# A minibinder for the Desulfococcus sulfur relay protein

The target is a sulfur relay protein of the TusE/DsrC/DsvC family from Desulfococcus.

Target sequence: MATIEFKGKEFDVDEDGFITDYKQWNQEWVEYVKEQEGIDELTDEHHLVVKVLQEYYEKNGIAPMVRVLSKLTKMKLKHIYELFPSGPGKGACKMAGLPKPTGCV

Starting minibinder: HSPEERRRRRRRVRRMFEDYIQQIDDILDELEDLIDRGEPDYREIRRRYNRIEREFERVADENELNRELRRLERDVRRFLRDAEQLFEQARRLQ

The predicted pose of the binder on its target:
């Protein structure tokens, strides 16, 4: 699809801007998506959501459904949407380096 | 209507859609609990759901939705569909 470069790092992305190789994920990718989402500052809660998504994906091979993510993080769904303007799919899963989800997450 | 007024309205609609998502999620949790316990009385939860669904449809119909809001609209509709499926499951247990 395409390659983007951000702060000296390269990332191969699909047509929706999701990383196509999970092993390319790093902190520069997190910063890149933060800027794309217009998030002023990443908080511990943002990092927790990303970490939980990655741990679930590494164990299960797929992203969790958004209600599962809510239960695992102990965050209300509304709060997850507040943290990620594009929602748990295009926002949180993209920042976590997961493939584009096909449902609520 | 000014661009600033449109931006404020869109932020308000966004918050309303996020609130609807949370309210429907609460309903899903309550329905799942009732179904798991075999307790068939869901009339109050149905009335709550109906009010939320009507308010959502009115807000979605009365406002111009940008790309971000259309994504949220799809999410709300998915949650509404999930709730209807659980209501149908609960109805069969009656």
């Amino acid at each position: 699809m395409a390659t983007i470069e951000f702060k000296g790092k390269e990332f191969d992305v699909d047509e929706d801007g999701f990383i196509t190789d999970y092993k390319q994920w790093n902190q520069e990718w997190v910063e890149y998506v933060k800027e794309q989402e217009g998030i002023d500052e990443l908080t511990d809660e943002h990092h927790l959501v990303v970490k939980v998504l990655q741990e679930y994906y590494e164990k299960n091979g797929i992203a969790p459904m958004v209600r599962v993510l809510s239960k695992l993080t102990k965050m209300k769904l509304k709060h997850i949407y507040e943290l990620f303007p594009s929602g748990p799919g295009k926002g949180a899963c993209k920042m976590a380096g997961l493939p584009k989800p096909t449902g609520c997450v | 209507h000014s661009p600033e007024e449109r931006r404020r309205r869109r932020r308000r609609v966004r918050r309303m859609f996020e609130d609807y998502i949370q309210q429907i999620d609460d309903i899903l949790d309550e329905l799942e609990d009732l179904i798991d316990r075999g307790e068939p009385d869901y009339r109050e939860i149905r009335r709550r759901y109906n009010r939320i669904e009507r308010e959502f449809e009115r807000v979605a119909d009365e406002n111009e939705l940008n790309r971000e809001l259309r994504r949220l609209e799809r999410d709300v509709r998915r949650f509404l569909r999930d709730a209807e499926q659980l209501f149908e499951q609960a109805r069969r247990l009656q």

Every structure and outcome here comes from computational prediction, with nothing measured in a lab.

## The helices facing target Arg67, Leu77 and Tyr81

Q: Round 1 makes D25H in helix 1 of the starting binder. Good idea or bad idea for binding?

A: Bad idea; predicted binding drops. Binder Asp25 forms a salt bridge with target Arg67 and rests against target Leu77. With histidine, the model cannot place the binder reliably, plausibly because a bulkier, mostly neutral ring cannot replace that charge pair. The starting sequence remains the working design.

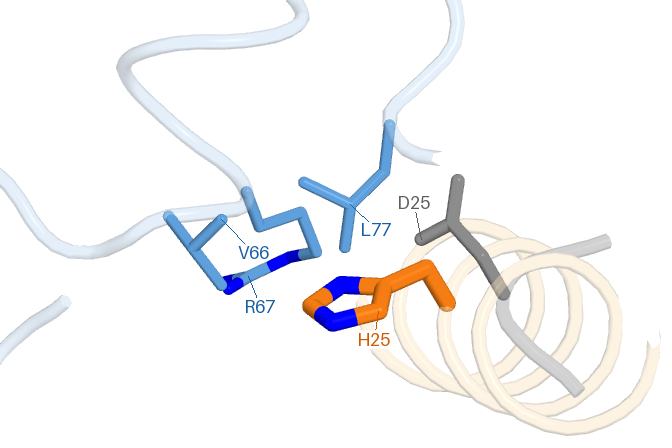
D25H, with the old side chain in gray, the new one in orange, and target Val66, Arg67 and Leu77 in blue. Only one of the repeated predictions is pictured each time, with dashes for its possible hydrogen bonds; the description keeps to bonds found in a majority of the models.

Q: What does E18K+F79E do to affinity in round 2?

A: It lowers predicted affinity, and the pair is dropped. Binder Glu18, in helix 1, lies against target Tyr81 and near the like charge of target Glu82. Binder Phe79, in helix 3, covers target Val66 and Leu77. The variant has no dependable docking arrangement. Putting a charge on that nonpolar patch is a likely cost, though neither replacement is tested alone.

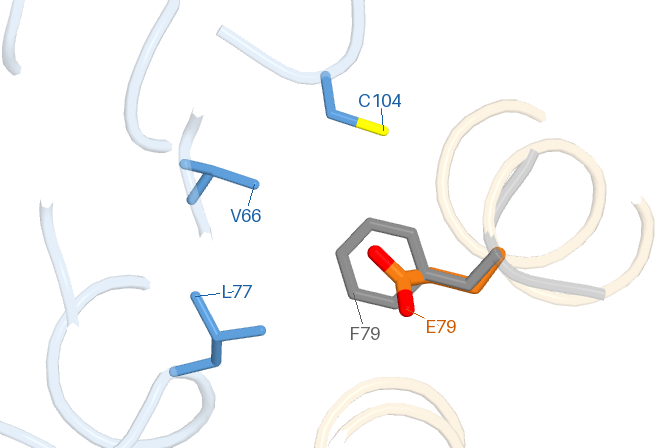
F79E laid onto the earlier design's pose, beside target Val66, Leu77 and Cys104.

Q: Does the R78L variant of round 3 gain or lose affinity?

A: It loses predicted affinity and is set aside. Binder Arg78, in helix 3, touches Cys104 near the end of the target chain. With leucine, the binder's placement becomes uncertain. Arginine's reach or charge may matter, but that contact does not say which.

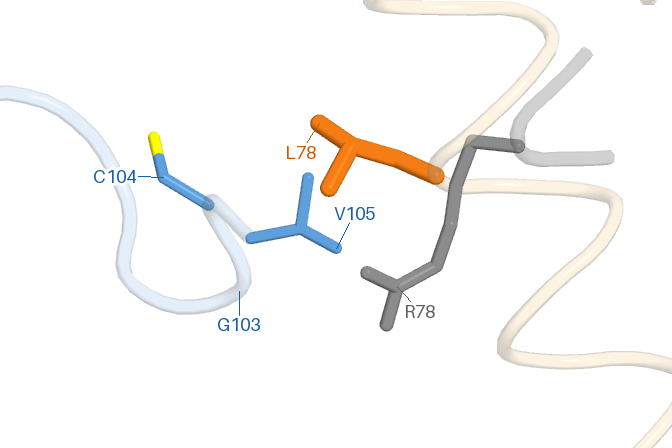
R78L beside target Gly103, Cys104 and Val105.

Q: How does R14V look for binding in round 4?

A: Poor; modelled binding deteriorates, so binder Arg14 stays. From helix 1, it donates a hydrogen bond to the backbone of target Pro85. Valine's short side chain cannot make that bond and is less suited to a helix. Either could explain why no convincing complex emerges.

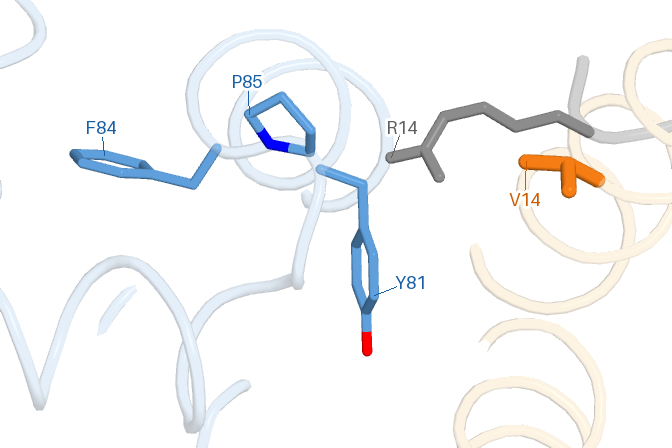
R14V near target Tyr81, Phe84 and Pro85.

Q: Is D75N, in round 5, a good idea or a bad one?

A: A bad one by the prediction: binding drops, and the replacement is discarded. Binder Asp75, in helix 3, sits against target Tyr81 and hydrogen-bonds to it. Asparagine is nearly the same size, yet leaves the docking unresolved. This suggests that the charged carboxylate is a better partner for the tyrosine hydroxyl.

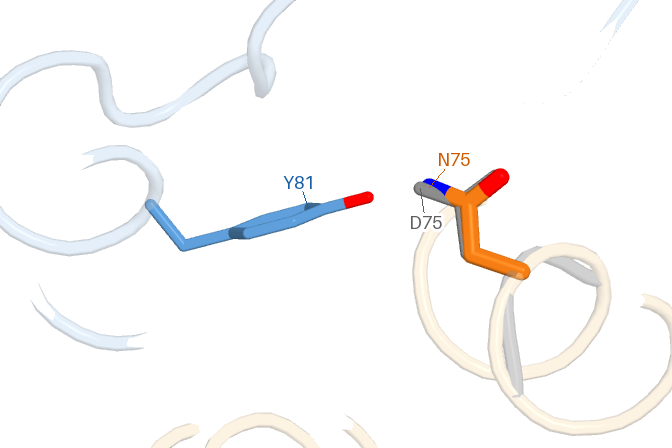
D75N superimposed on the earlier design's pose, with target Tyr81.

Q: What happens to affinity with L28D in round 6?

A: Computed affinity falls, so binder Leu28 is retained. This helix 1 leucine lies against target Arg67. Aspartate might seem a natural partner for arginine, but the variant yields no trustworthy pose. The position may need nonpolar bulk more than another acid among binder Asp25, Asp29 and Glu32.

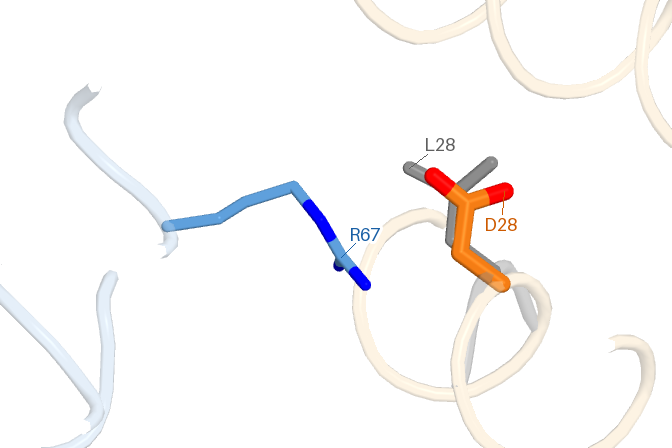
L28D laid onto the earlier design's pose, next to target Arg67.

Q: Round 7 tries I21M. Is affinity gained or lost?

A: Lost, according to the model, and the working design is unchanged. Binder Ile21, in helix 1, nestles against target Leu77 and Tyr81. Methionine is also hydrophobic, but it is longer and more flexible, and the binder finds no clear placement. Shape seems to matter here as well as hydrophobicity.

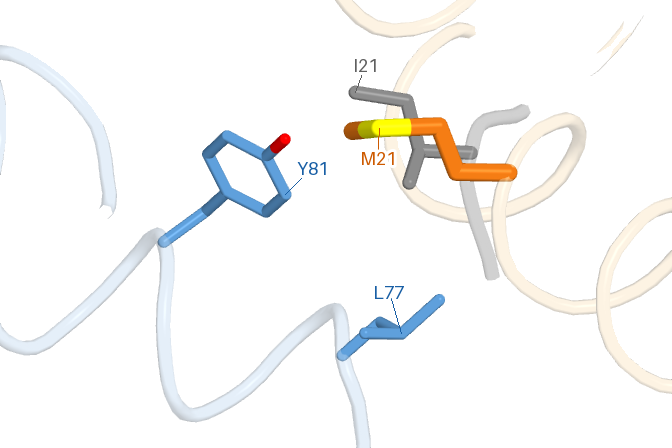
I21M with target Leu77 and Tyr81.

## Around the target's Pro85 loop and neighboring helices

Q: How does E68Q look in round 8?

A: Very promising: predicted binding improves greatly. Binder Glu68, in helix 3, only grazes target Pro85, whereas Gln68 hydrogen-bonds to its backbone. An amide can donate a hydrogen bond to a backbone carbonyl and a carboxylate cannot, so the gain may reflect the new bond, the removal of a poorly placed charge, or both. E68Q enters the working design.

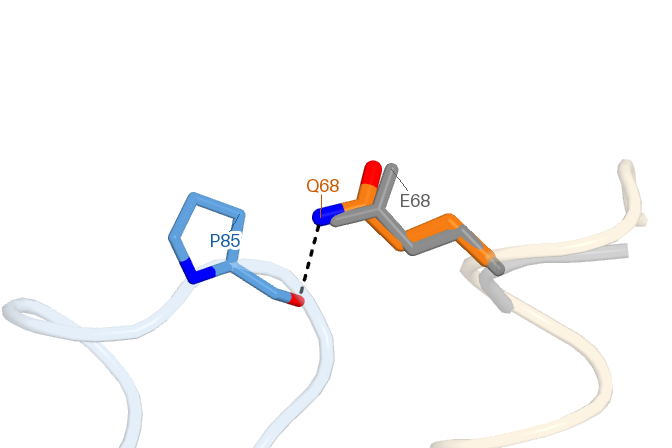
E68Q beside target Pro85.

Q: Round 9 adds E18Q+D25T. Good idea or bad idea?

A: Bad idea; predicted binding drops sharply, and neither replacement is kept. Binder Gln18 still meets target Tyr81, without the like charge near target Glu82. Binder Thr25 touches target Arg67 and Leu77 but makes no salt bridge. The binder shifts, and its Asp29, Gln68 and Phe79 lose their links to target Lys71, Pro85 and Arg67, respectively. Losing binder Asp25 is a plausible cause, given round 1, but is not isolated here.

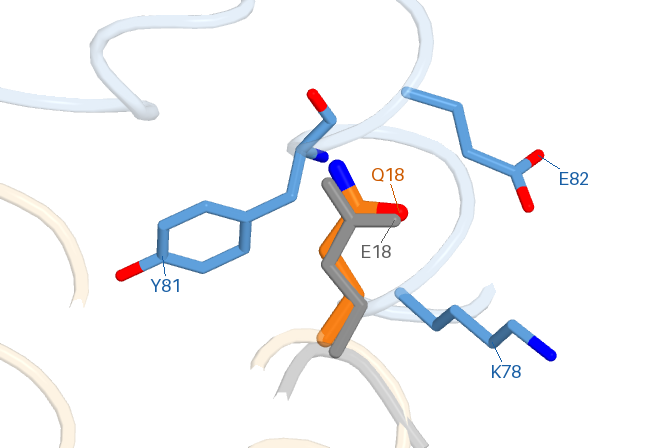
E18Q among target Lys78, Tyr81 and Glu82.

Q: What does R71Q do to affinity in round 10?

A: It raises predicted affinity and joins the working design. Binder Arg71, in helix 3, hydrogen-bonds to target Ser86 but presses a positive charge against target Lys90. Gln71 keeps the lysine contact without the charge. Relieving that repulsion apparently outweighs several losses: the serine bond, binder Gln68's bond to target Pro85, and binder Arg78's contacts with target Cys104 and Val105.

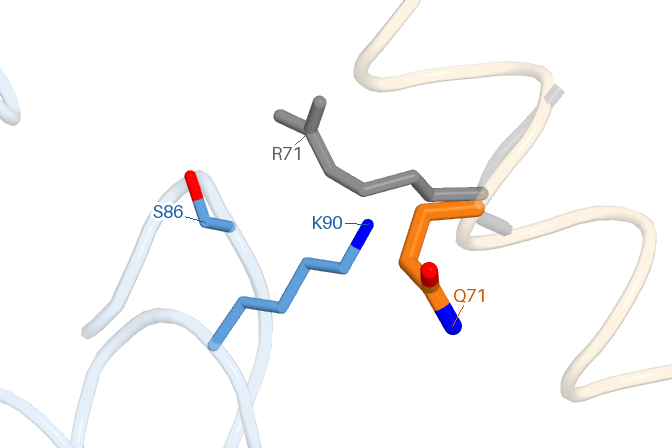
R71Q with target Ser86 and Lys90.

Q: Does I21L+Q68I gain or lose affinity in round 11?

A: It loses modelled affinity and is not carried forward. Binder Leu21 still contacts target Leu77 and Tyr81, but binder Ile68 only brushes target Pro85, where glutamine rests more fully. Binder Arg14 loses its bond to that proline's backbone, while binder Arg78 regains target Cys104. A looser hold on the loop may be responsible, though either replacement could contribute.

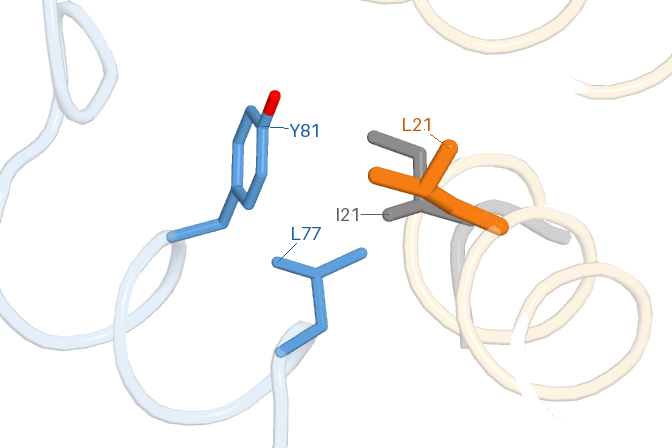
I21L next to target Leu77 and Tyr81.

## The binder's helix 2

Q: How does I45L look for binding in round 12?

A: Unremarkable, with predicted binding about the same. Neither isoleucine nor leucine at this helix 2 position makes lasting contact with the target, which fits the lack of effect. The working design keeps Ile45.

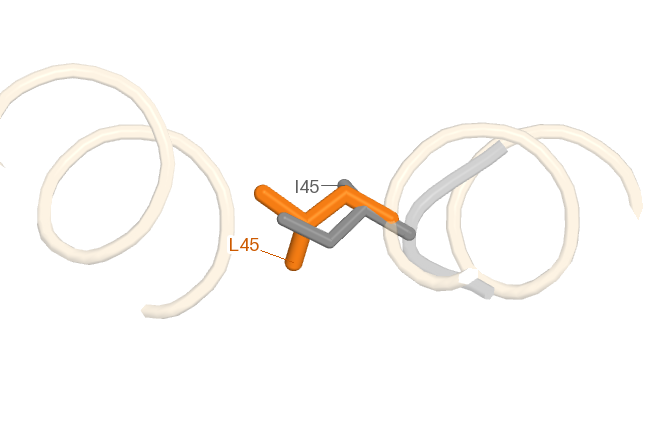
I45L, with no target residue close enough to be drawn.

## Helices 1 and 3 around target Tyr81

Q: Is L72F+F79M a good or bad idea in round 13?

A: Neither, really. Computed binding holds about steady, and the pair is not adopted. Binder Phe72, in helix 3, meets target Tyr81 as leucine does. Binder Met79 keeps target Leu77 but gives up target Val66 and Arg67. Both sites may tolerate other hydrophobic side chains, or a gain at one may hide a loss at the other.

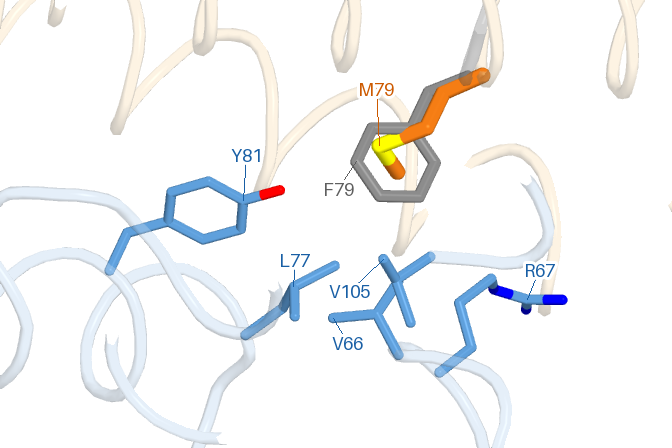
F79M with target Val66, Arg67, Leu77, Tyr81 and Val105.

Q: In round 14, what does E18A+D75E do to affinity?

A: It lowers expected affinity, so both replacements are dropped. Binder Ala18 touches target Lys78 instead of Tyr81, while binder Glu75 preserves the hydrogen bond to that tyrosine. Binder Arg14 trades its bonds to the backbone of target Tyr81 and Pro85 for one to target Glu82. Binder Gln68 gains a bond to the backbone of target Glu37, and binder Asp29 loses its salt bridge with target Lys71. The cost may lie in this wider rearrangement.

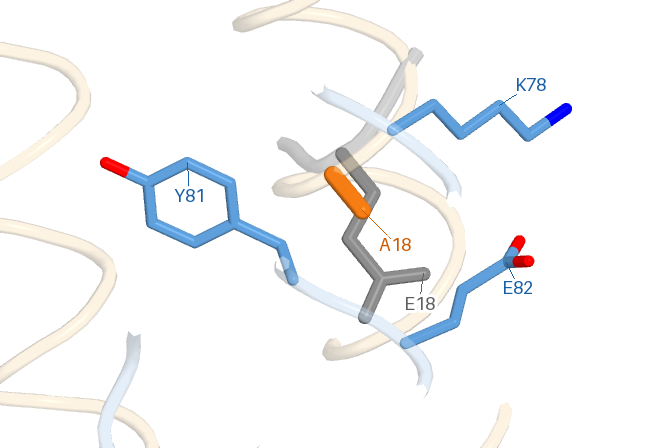
E18A near target Lys78, Tyr81 and Glu82.

Q: Does round 15's E18D+D29K variant gain or lose affinity?

A: It loses a great deal in the prediction and is discarded. Binder Asp29, in helix 1, forms salt bridges with target Arg67 and Lys71, so lysine there probably turns attraction into repulsion. Binder Asp18 keeps glutamate's charge with less reach toward target Tyr81. The model settles on no reliable complex, and the two effects cannot be separated.

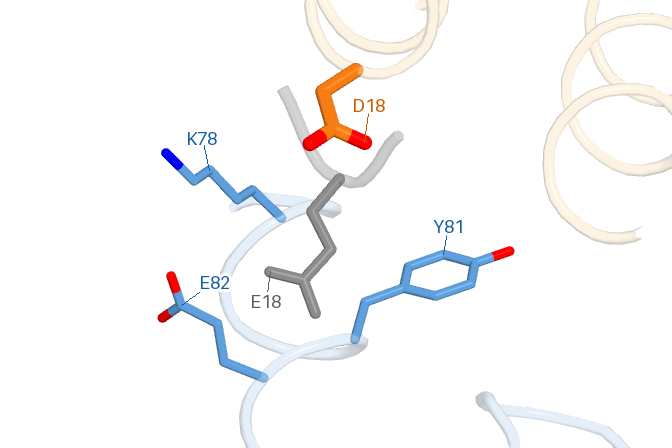
E18D beside target Lys78, Tyr81 and Glu82.

Q: How does E18L+L72T look in round 16?

A: Promising: modelled binding improves, and both replacements enter the working design. Binder Leu18 lies against target Tyr81 and Glu82, offering a nonpolar surface where two acids were close. Binder Thr72 gives up leucine's contact with that tyrosine, and binder Gln68 switches from resting on target Pro85 to hydrogen-bonding with its backbone. Removing repulsion while keeping bulk at position 18 is an appealing explanation, but the credit belongs to the pair.

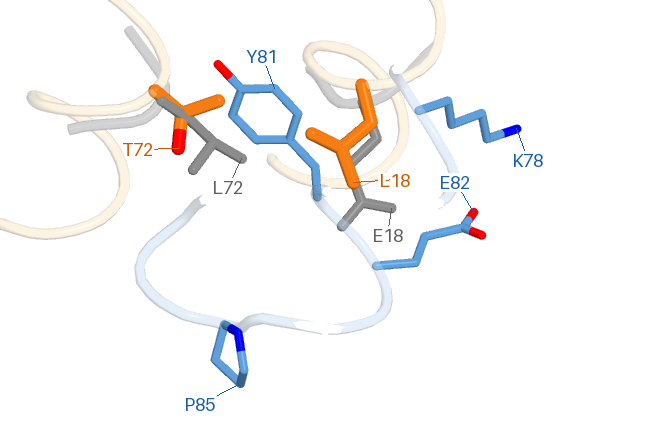
E18L+L72T with target Lys78, Tyr81, Glu82 and Pro85.

Q: Round 17 makes L18P+D75L. Good idea or bad idea?

A: Bad idea; predicted binding falls steeply, and the working design stands. Binder Pro18 still touches target Tyr81 but no longer Glu82. Binder Leu75 loses the tyrosine hydrogen bond and meets target Val66 instead, while binder Arg14 loses its hold on target Tyr81 and Pro85. Proline may distort helix 1, and the missing bond at position 75 may add to the damage.

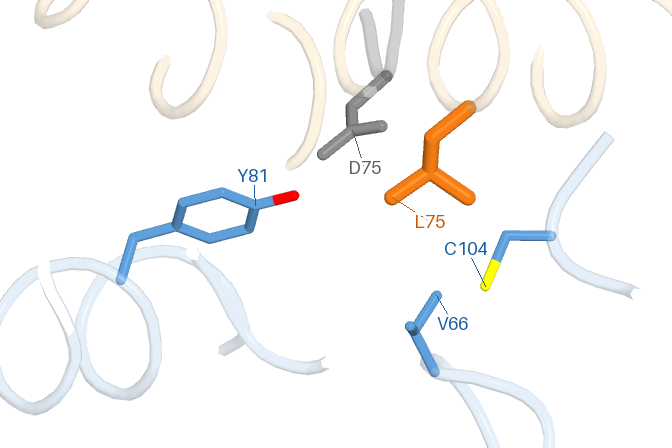
D75L among target Val66, Tyr81 and Cys104.

## The start of helix 1 and the face of helix 3

Q: What does R7A do to affinity in round 18?

A: It leaves predicted affinity essentially unchanged. Binder position 7 sits early in helix 1, where neither arginine nor alanine consistently reaches the target, so there seems little to gain or lose. The working design keeps Arg7.

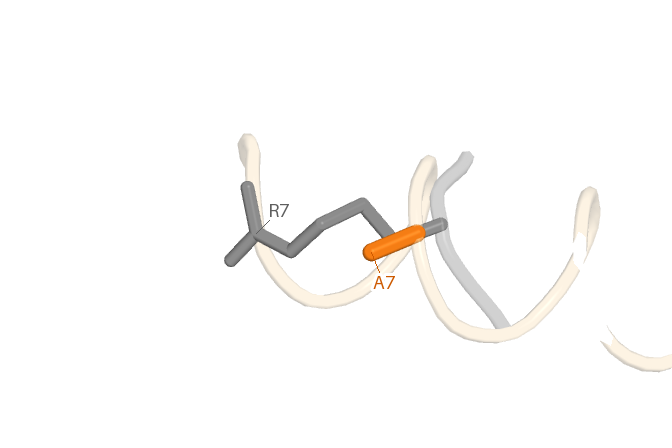
R7A, with no target residue near enough to show.

Q: Does D75T gain or lose affinity in round 19?

A: It loses computed affinity and is not kept. Binder Thr75 still touches target Tyr81 but lacks aspartate's hydrogen bond, and binder Ile21 loses contact with the same ring. Binder Arg74 is no longer near the like charge of target Lys90, which apparently does not compensate. As with asparagine, a neutral side chain seems a poor substitute for the carboxylate.

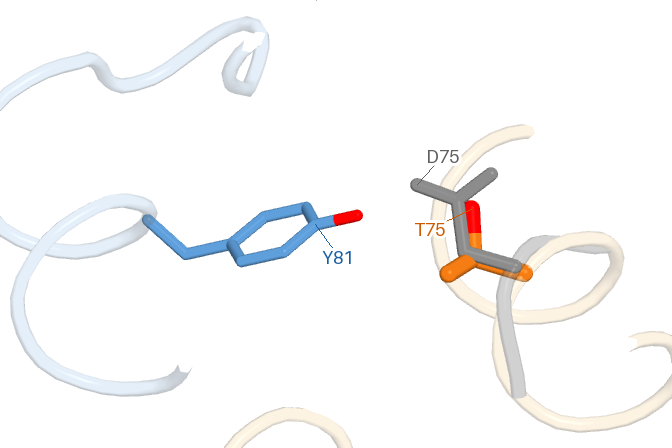
D75T beside target Tyr81.

## The whole interface

The best design overall carries E18L+E68Q+R71Q+L72T. It is predicted to bind far better than the start, and its interface is modelled with confidence.

Final sequence: HSPEERRRRRRRVRRMFLDYIQQIDDILDELEDLIDRGEPDYREIRRRYNRIEREFERVADENELNRQLRQTERDVRRFLRDAEQLFEQARRLQ

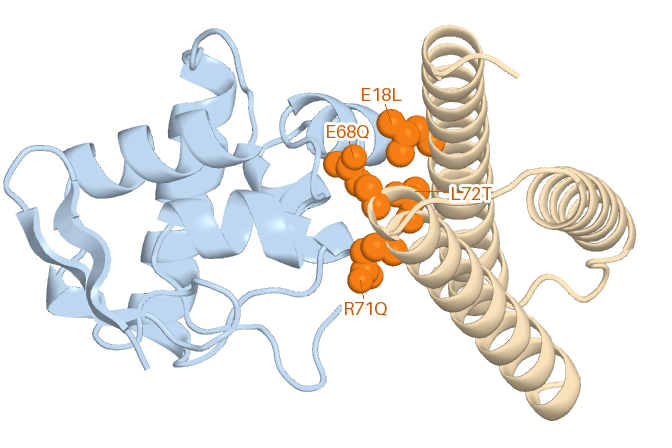
The final complex, with the target in pale blue, the binder in pale orange, and side chains that differ from the start as orange spheres.

Along helix 1, the predictions favor acids facing the target's positive residues. Binder Asp25, Asp29 and Glu32 pair with target Arg67, Asp29 also reaches target Lys71, and binder Asp19 pairs with target Lys78. Binder Gln22 hydrogen-bonds to the backbone of target Leu77 and Lys78. Positions 19, 22 and 32 are never varied, so their roles rest on the modelled contacts alone.

Across target Val66, Arg67, Leu77 and Tyr81, the predictions favor nonpolar cover from binder Leu18, Ile21, Leu28 and Phe79, although Leu18 is supported only together with Thr72. Binder Asp75 supplies the hydrogen bond to target Tyr81, and every variant that replaces it fares worse. Around the target's Pro85 loop, the favored binder residues are the hydrogen-bond donors Arg14 and Gln68, with neutral glutamine at position 71. Binder Arg78 is preferred to leucine beside the target's tail.

The predictions argue against removing or reversing the acids facing target Arg67, putting acids at binder positions 28, 68 or probably 79, and setting binder Arg71 against target Lys90. Proline within helix 1 is also suspect. Even mild replacements such as I21M and D75N reduce predicted binding, while those tried away from the interface change little.